A phenylalanine on a strand of the target, a DUF4440 domain-containing protein from Gammaproteobacteria, lay between CDR1 and CDR3 of the starting nanobody. All structures and outcomes here were computed, and none was tested experimentally.

Target: MTQTARDVLLQWIDRVGRADPDAVLELYAEHATLLPTFSPHALASTQAISAYFHQLATRSNLQVELHGGSVREMQVGEYMFVLTGVYSFRFDVDEDNLTFPSRFTFVIDVSSARPILHHHSSQVPRTLS

Starting nanobody: QVQLQESGGGLVQPGGSLRLSCAASGLISSFDVMSWYRQAPGKERELVATTASLYDPEQYADSVKGRFTISRDNAKNTVSLQMNSLKPEDTAVYYCNLKEFVGGDFRSYWGQGTQVTVSS

Predicted starting complex, target first:
């Protein structure tokens, strides 16, 4: 049975939290695009997306916590879904475990073995100042 | 460059209260992380409290939970630490810290510190 869009999101969260960038990359389509939380670059190649997740995986105690009540799913085609919501990255900076809430959009083709077509992930402002 | 200035330290009796304040000046991003640290004589500097975000609560050292409250004033670029039920072991220099994310990495800025002494 083909995965749901939510299954893809949960797999992404789990694979990032295990610091397994090769497994994360397997979720992205060959021509997927990523606007990532911790880089200023829009990424449009497998090599660039791979490099980003390898760098992210070097953060100590890396985890992603989904704010489940924030998730909204919109079907935009027979197999095409847009998921939006908020998750928090958590990892150590120096000796302190810090959190970085991020707004996300995933465009997902649930019929594909590499279902993520587009992913936008941007930090939520911590303060107005 | 960011500059941080602490105030509000002093001498207080056990069980008393103090309110520390930190004013930040310069270019401050809404993504920067502001925290209070402290360093007692002969000890390593330790994290005391980190400001909340919209989705994640304040973080506190176990030794101060329930007694200290961190807060921010978005309009003034200040962060405060309300310290209640103070104990002699809270005696330390308290430092304001700002961590910014620039060029794929984090940079820390530190204030000069303010002395808090809890003594009978």
């Amino acid at each position: 049975m083909t995965q749901t869009a939510r299954d893809v999101l949960l797999q992404w969260i789990d694979r990032v939290g295990r610091a397994d960038p090769d497994a994360v990359l397997e979720l992205y389509a060959e021509h997927a695009t990523l606007l990532p939380t911790f880089s200023p670059h829009a990424l449009a190649s497998t090599q660039a997306i791979s490099a980003y997740f390898h760098q992210l995986a070097t953060r100590s105690n890396l985890q992603v916590e989904l704010h489940g009540g924030s998730v909204r799913e919109m079907q935009v085609g027979e197999y095409m879904f847009v998921l939006t919501g908020v998750y928090s990255f958590r990892f150590d900076v120096d000796e302190d475990n810090l959190t970085f809430p991020s707004r996300f959009t995933f465009v997902i083709d649930v019929s594909s073995a590499r279902p993520i077509l587009h992913h936008h992930s941007s930090q939520v402002p911590r303060t107005l100042s | 460059q960011v500059q941080l200035q602490e105030s509000g330290g002093g001498l207080v009796q056990p069980g008393g209260s103090l309110r520390l304040s930190c004013a930040a000046s310069g270019l401050i991003s809404s993504f920067d992380v502001m925290s209070w640290y402290r360093q007692a004589p002969g000890k390593e500097r330790e994290l005391v409290a980190t400001t909340a975000s919209l989705y994640d609560p304040e973080q506190y050292a176990d030794s101060v939970k329930g007694r200290f409250t961190i807060s921010r004033d978005n309009a003034k670029n200040t962060v405060s630490l309300q310290m209640n039920s103070l104990k002699p072991e809270d005696t330390a220099v308290y430092y304001c810290n700002l961590k910014e994310f620039v060029g794929g990495d984090f940079r820390s800025y530190w204030g000069q510190g303010t002395q808090v002494t809890v003594s009978s």

That residue, target Phe100, was touched by binder Val33 and Phe106. Numbering is sequential along each chain, not by an antibody scheme. All substitutions were in the nanobody, and each variant was compared with the parent sequence, the best design up to that point.

## Variant 1

p.Thr51Ile changed a CDR2 residue with no steady contact, while p.Phe106Leu removed a CDR3 ring lying against target Arg59, Phe91, Val93 and Phe100. Predicted binding was much weaker. No reliable pose emerged; leucine may have underfilled this largely hydrophobic patch.

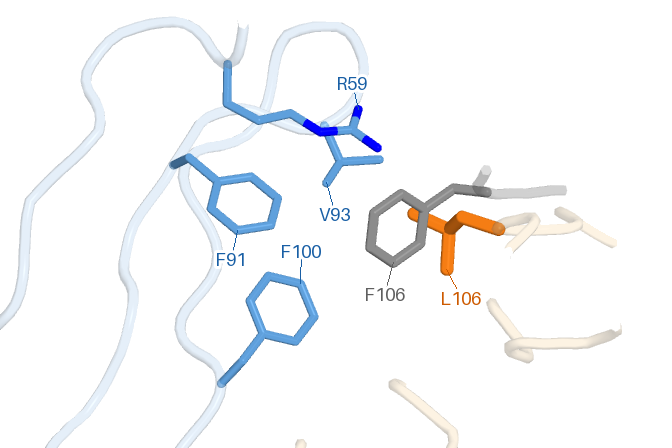
p.Phe106Leu overlaid on the parent pose near target Arg59, Phe91, Val93 and Phe100 (old side chain gray, new orange, target blue). Each close-up shows one of several predicted models, with close polar atoms joined by dashes; some don't hold up in repeat predictions, and the text doesn't count them.

## Variant 2

p.Val102Arg put a charge at a CDR3 position without steady target contact. Computed binding went down. The pose became uncertain, for reasons the contacts did not reveal.

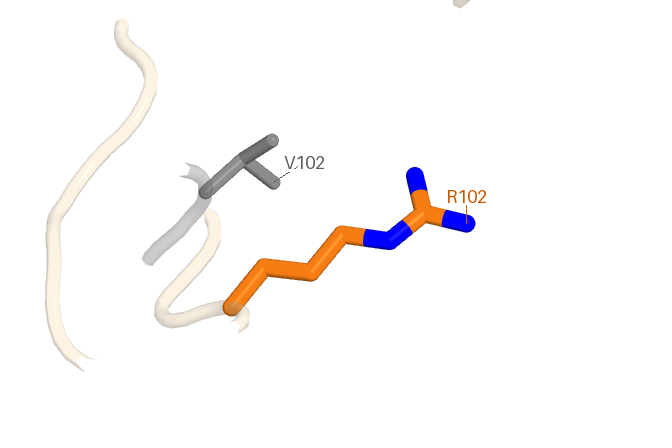
p.Val102Arg, with no target residue close enough to draw.

## Variant 3

p.Ser29His, p.Asp56Ser, p.Phe106Ile and p.Ser108Thr came together. Ser29 had no steady partner, Ser108 grazed target Asp94, and Phe106 covered its hydrophobic patch. Asp56 hydrogen-bonded to target Ser88 and touched Thr99, near the like-charged Glu65.

The set was predicted to weaken binding. The pose shifted, Ser56 lacked the hydrogen bond, and Ile106 missed target Phe100; either loss may have outweighed the relief of charge repulsion.

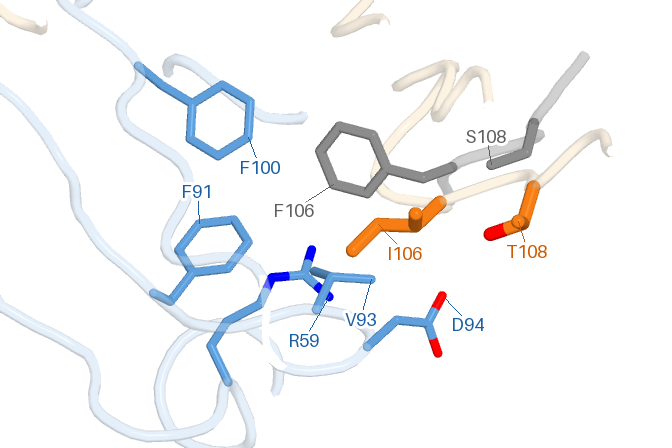
p.Phe106Ile and p.Ser108Thr with target Arg59, Phe91, Val93, Asp94 and Phe100.

## Variant 4

p.Asp32Tyr replaced a CDR1 residue that brushed target Arg126. p.Tyr55Phe took the hydroxyl from a CDR2 ring resting on target His67, Val86, Pro101 and Val124. A large predicted loss followed. Without a dependable pose, neither substitution could be singled out.

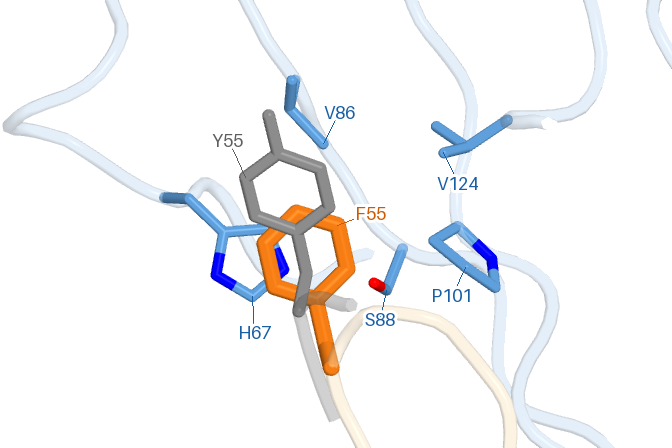
p.Tyr55Phe among target His67, Val86, Pro101 and Val124.

## Variant 5

This variant combined p.Phe31Leu, p.Asp32Asn, p.Glu58Asp and p.Val102Arg. Phe31 leaned on target Gln123, Asp32 grazed Arg126, and the other two had no steady contacts.

Predicted binding was stronger, and this became the parent sequence. Leu31 kept target Gln123, added a backbone hydrogen bond to it and reached Phe38. The smaller side chain perhaps seated CDR1 better, although no substitution could be credited alone. Arg102, unfavorable by itself earlier, was carried along.

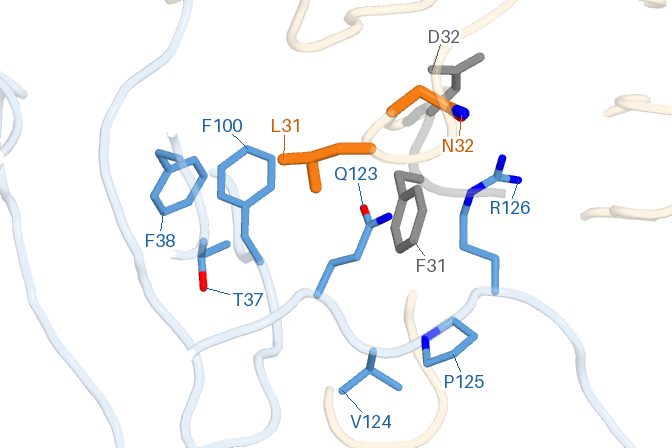
p.Phe31Leu and p.Asp32Asn near target Phe38, Gln123 and Arg126.

## Variant 6

p.Ser29Trp and p.Ser108Leu enlarged two serines, the first without a steady partner and the second just reaching target Asp94. The pair was computed to be highly unfavorable. No trustworthy pose remained to show whether the added bulk was responsible.

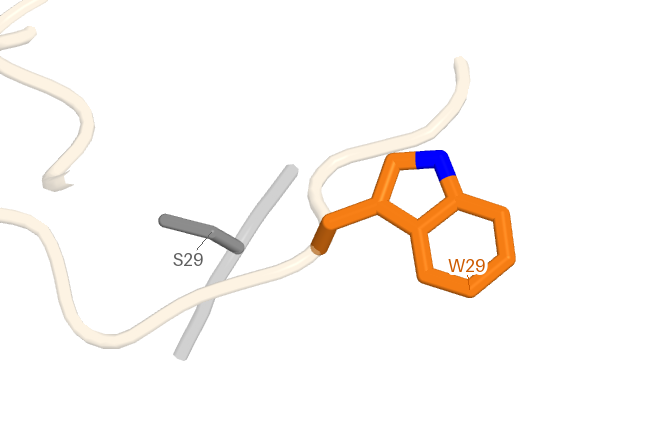
p.Ser29Trp overlaid on the parent pose, with no target residue in drawing range.

## Variant 7

p.Ser30Gln, p.Tyr55His, p.Asp56Tyr and p.Lys99Arg spanned all three CDRs. Ser30 hydrogen-bonded to target Gln123 and Arg126, and Asp56 to target His67 and Ser88. Tyr55 occupied its patch around target Pro101, while Lys99 lay along target Val93, Asp94 and Leu98.

Computed binding fell sharply. The pose was unresolved, plausibly because several fitted contacts were disturbed at once.

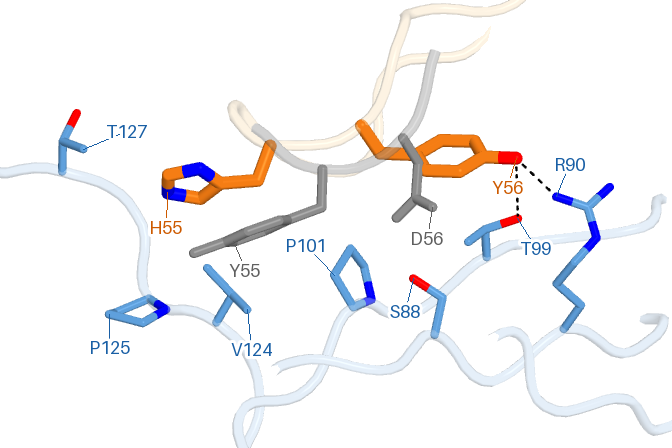
p.Asp56Tyr and p.Tyr55His near target Ser88, Thr99, Pro101 and Val124.

## Variant 8

p.Leu31Trp enlarged the residue against target Phe38 and Gln123, and p.Tyr55Asn removed the ring beside target Val86 and Pro101. Together they were predicted to weaken binding greatly. No clear pose formed; crowding at 31 or lost hydrophobic packing at 55 could account for it.

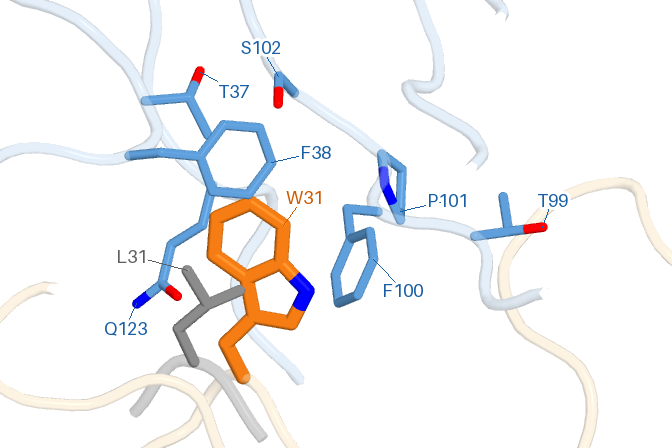
p.Leu31Trp near target Thr37, Phe38, Phe100 and Gln123.

## Variant 9

p.Leu31Glu alone replaced the leucine touching target Phe38 and Gln123. The result was a predicted loss. Glu31 kept target Gln123 but lost Phe38 and the backbone hydrogen bond, and binder Ser30 lost its own bond to Gln123. A carboxylate probably suited this aromatic neighborhood poorly.

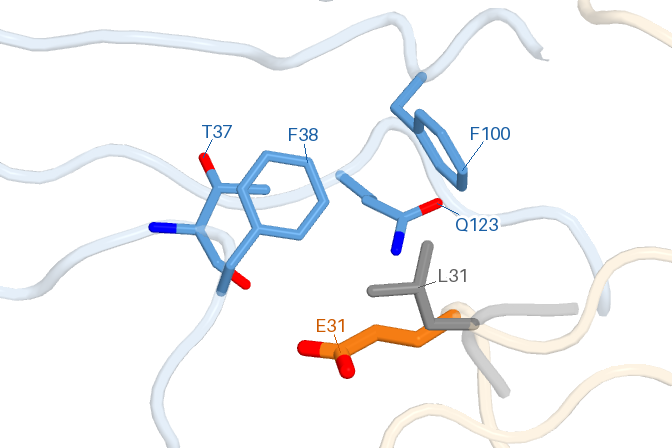
p.Leu31Glu with target Thr37, Phe38, Phe100 and Gln123.

## Variant 10

p.Thr51Ser and p.Leu54Asn altered two CDR2 residues lacking steady target contacts. Computed binding went up, and both were carried forward.

Neither new residue made a steady contact, so the effect was probably indirect. Binder Leu31 gained target Phe100 and binder Val33 gained target Leu98, while Leu31's backbone hydrogen bond and the Lys99 contact with Leu98 disappeared.

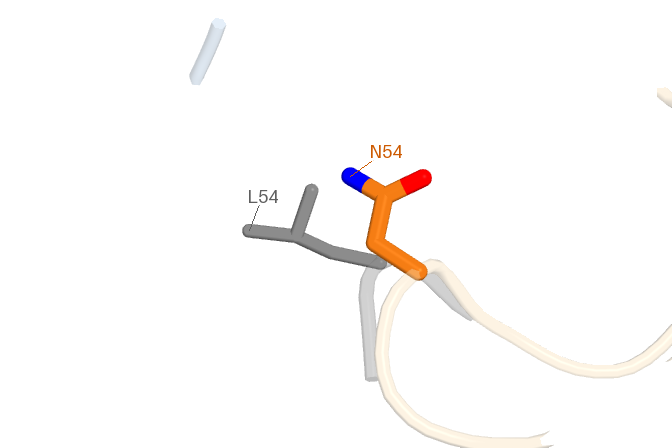
p.Leu54Asn, with no target residue near enough to show.

## Variant 11

p.Thr50Pro changed a CDR2 residue that only skimmed target Leu98. Predicted binding was far weaker. Pro50 still skimmed it, but binder Leu31, Val33 and Ser53 lost target Phe100, Leu98 and Pro101, respectively. Proline, rigid and lacking a backbone NH, may have distorted the base of the loop.

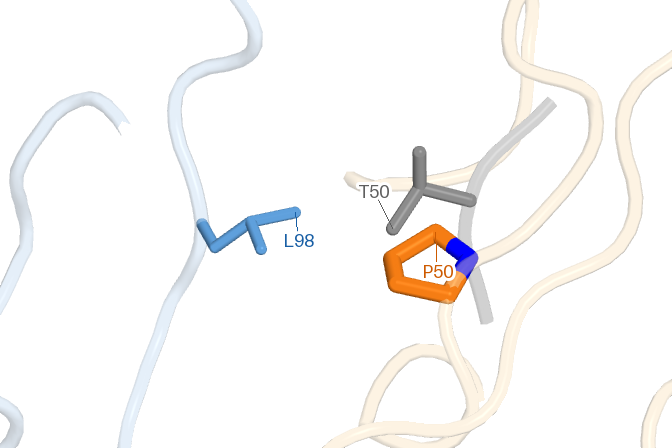
p.Thr50Pro beside target Leu98.

## Variant 12

p.Leu31Phe restored the original ring where leucine touched target Phe38, Phe100 and Gln123, and p.Ser108Leu replaced the serine grazing target Asp94. Computed binding dropped steeply.

Phe31 added target Thr37, and Leu108 pressed on target Asp94, which binder Lys99 no longer touched. Covering a carboxylate with a hydrophobic group may have been costly, but the substitutions were not separated.

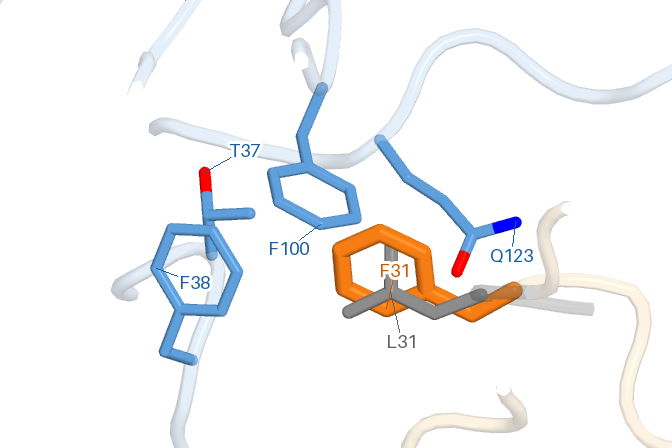
p.Leu31Phe with target Thr37, Phe38, Phe100 and Gln123.

## Variant 13

p.Phe106Trp enlarged the ring on target Arg59, Phe91, Val93 and Phe100, alongside p.Ser108Val at the edge of target Asp94. This was computed to be strongly unfavorable. Trp106 also reached target Phe38 and Leu98, whereas Val108 only brushed Val93 and Asp94. The wider contacts did not explain the loss.

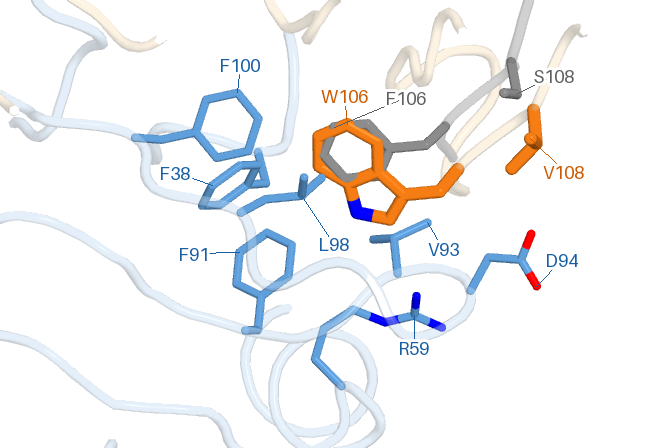
p.Phe106Trp and p.Ser108Val near target Phe38, Arg59, Phe91, Val93, Asp94 and Phe100.

## Variant 14

p.Asn32Tyr replaced a residue that now hydrogen-bonded to target Arg126 through its backbone. It gave a large predicted gain and entered the parent sequence.

Tyr32 kept that bond, added a side-chain hydrogen bond and packed against the arginine, a pairing that probably benefited from both ring and hydroxyl. Binder Ser35 and Thr50 took over from Tyr37 in bonding to target Asp96. In hindsight, variant 4 may have suffered from p.Tyr55Phe or from its different background.

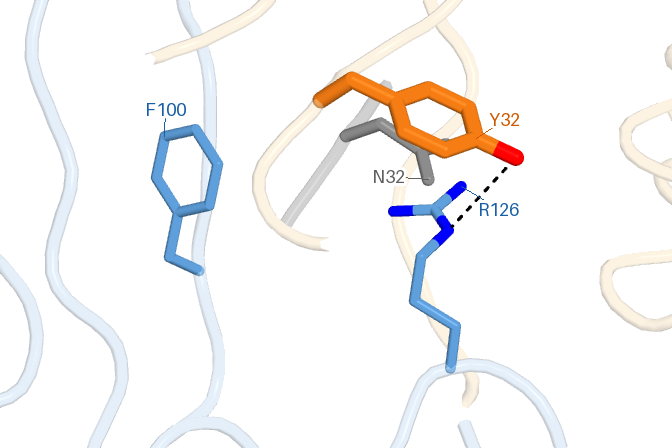
p.Asn32Tyr with target Arg126 and Phe100.

## Variant 15

p.Leu31Phe, at the leucine against target Phe38, Phe100 and Gln123, was joined by p.Thr50His, p.Ala52Leu and p.Asn54Glu. Thr50 hydrogen-bonded to target Asp96, Ala52 grazed Thr99, and Asn54 now shared a backbone hydrogen bond with Ser129.

Predicted binding was much weaker. The larger residues at 31, 50 and 52 added packing, but Glu54 lost contact. Hydrogen bonds from positions 35 and 50 to target Asp96 vanished, as did the Tyr32 side-chain bond to target Arg126, suggesting that bulk had displaced useful polar contacts.

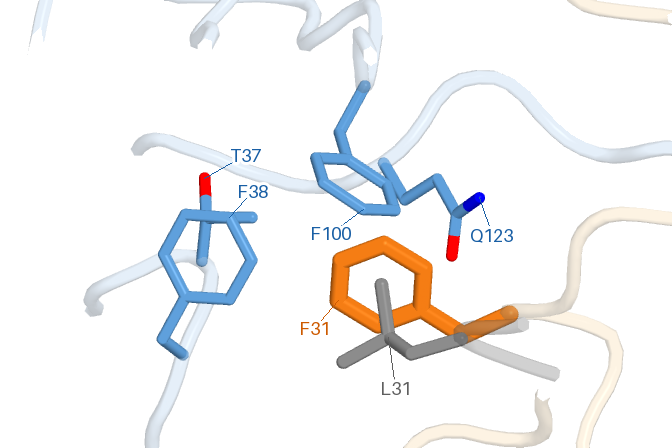
p.Leu31Phe beside target Thr37, Phe38, Phe100 and Gln123.

## Variant 16

p.Ser35Trp replaced a hydrogen-bond partner of target Asp96, and p.Phe101Tyr added a hydroxyl to the CDR3 ring on target Phe38. The pair was predicted to weaken binding.

Tyr101 gained a hydrogen bond to the backbone of target Phe38, and Trp35 lay across target Asp96, Asn97 and Leu98. Binder Tyr37 regained Asp96, but Leu47 and Thr50 lost it, possibly pushed away by the indole.

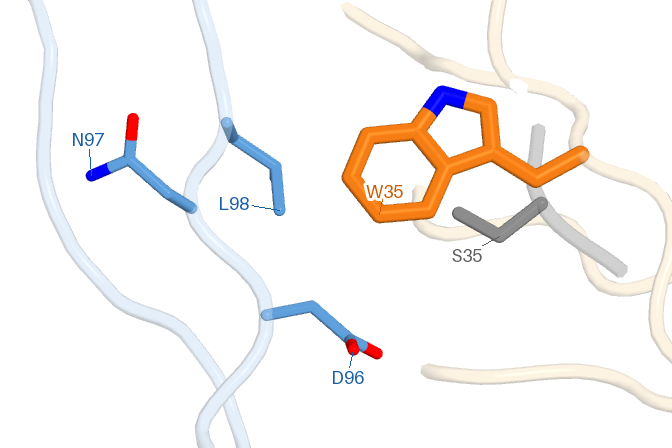
p.Ser35Trp against target Asp96, Asn97 and Leu98.

## What the predictions favored

Variant 14 was the best overall, with a confidently modelled interface and much stronger predicted binding than the start. It carried p.Phe31Leu, p.Asp32Tyr, p.Thr51Ser, p.Leu54Asn, p.Glu58Asp and p.Val102Arg.

Final nanobody: QVQLQESGGGLVQPGGSLRLSCAASGLISSLYVMSWYRQAPGKERELVATSASNYDPDQYADSVKGRFTISRDNAKNTVSLQMNSLKPEDTAVYYCNLKEFRGGDFRSYWGQGTQVTVSS

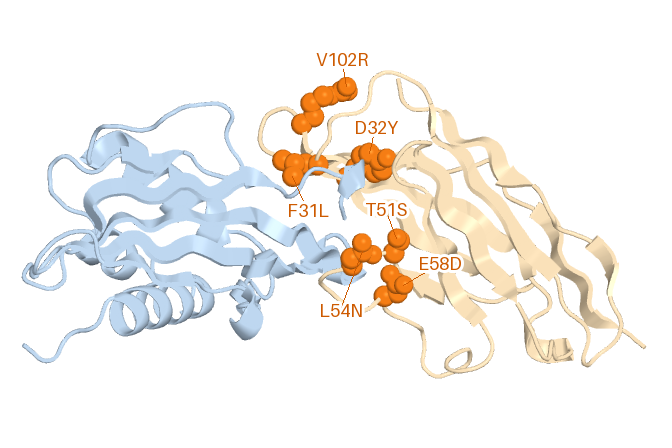
The final complex, with target pale blue, binder pale orange and side chains differing from the start as orange spheres.

The predictions most clearly favored tyrosine at binder position 32, against target Arg126. They also favored a hydrophobic center, with Leu31, Val33 and Phe106 around target Phe100, Phe101 on target Phe38, and Tyr55 on target Val86 and Pro101. Every variant replacing Tyr55 or Phe106 fared worse, though always with other substitutions present.

Polar partners surrounded this center. Binder Ser35 and Thr50 hydrogen-bonded to target Asp96, with Lys99 supplying a salt bridge. Binder Ser30 bonded to target Gln123, Asp56 to Ser88, and framework Asn74 to Arg126, while binder Asp105 paired with target Arg59.

The predictions argued against glutamate at 31 and proline at 50 and, less directly, against aromatic rings at 31, bulk at 35 and 50, and hydrophobic side chains at 108. Larger residues that simply touched more of the target often came with weaker predicted binding.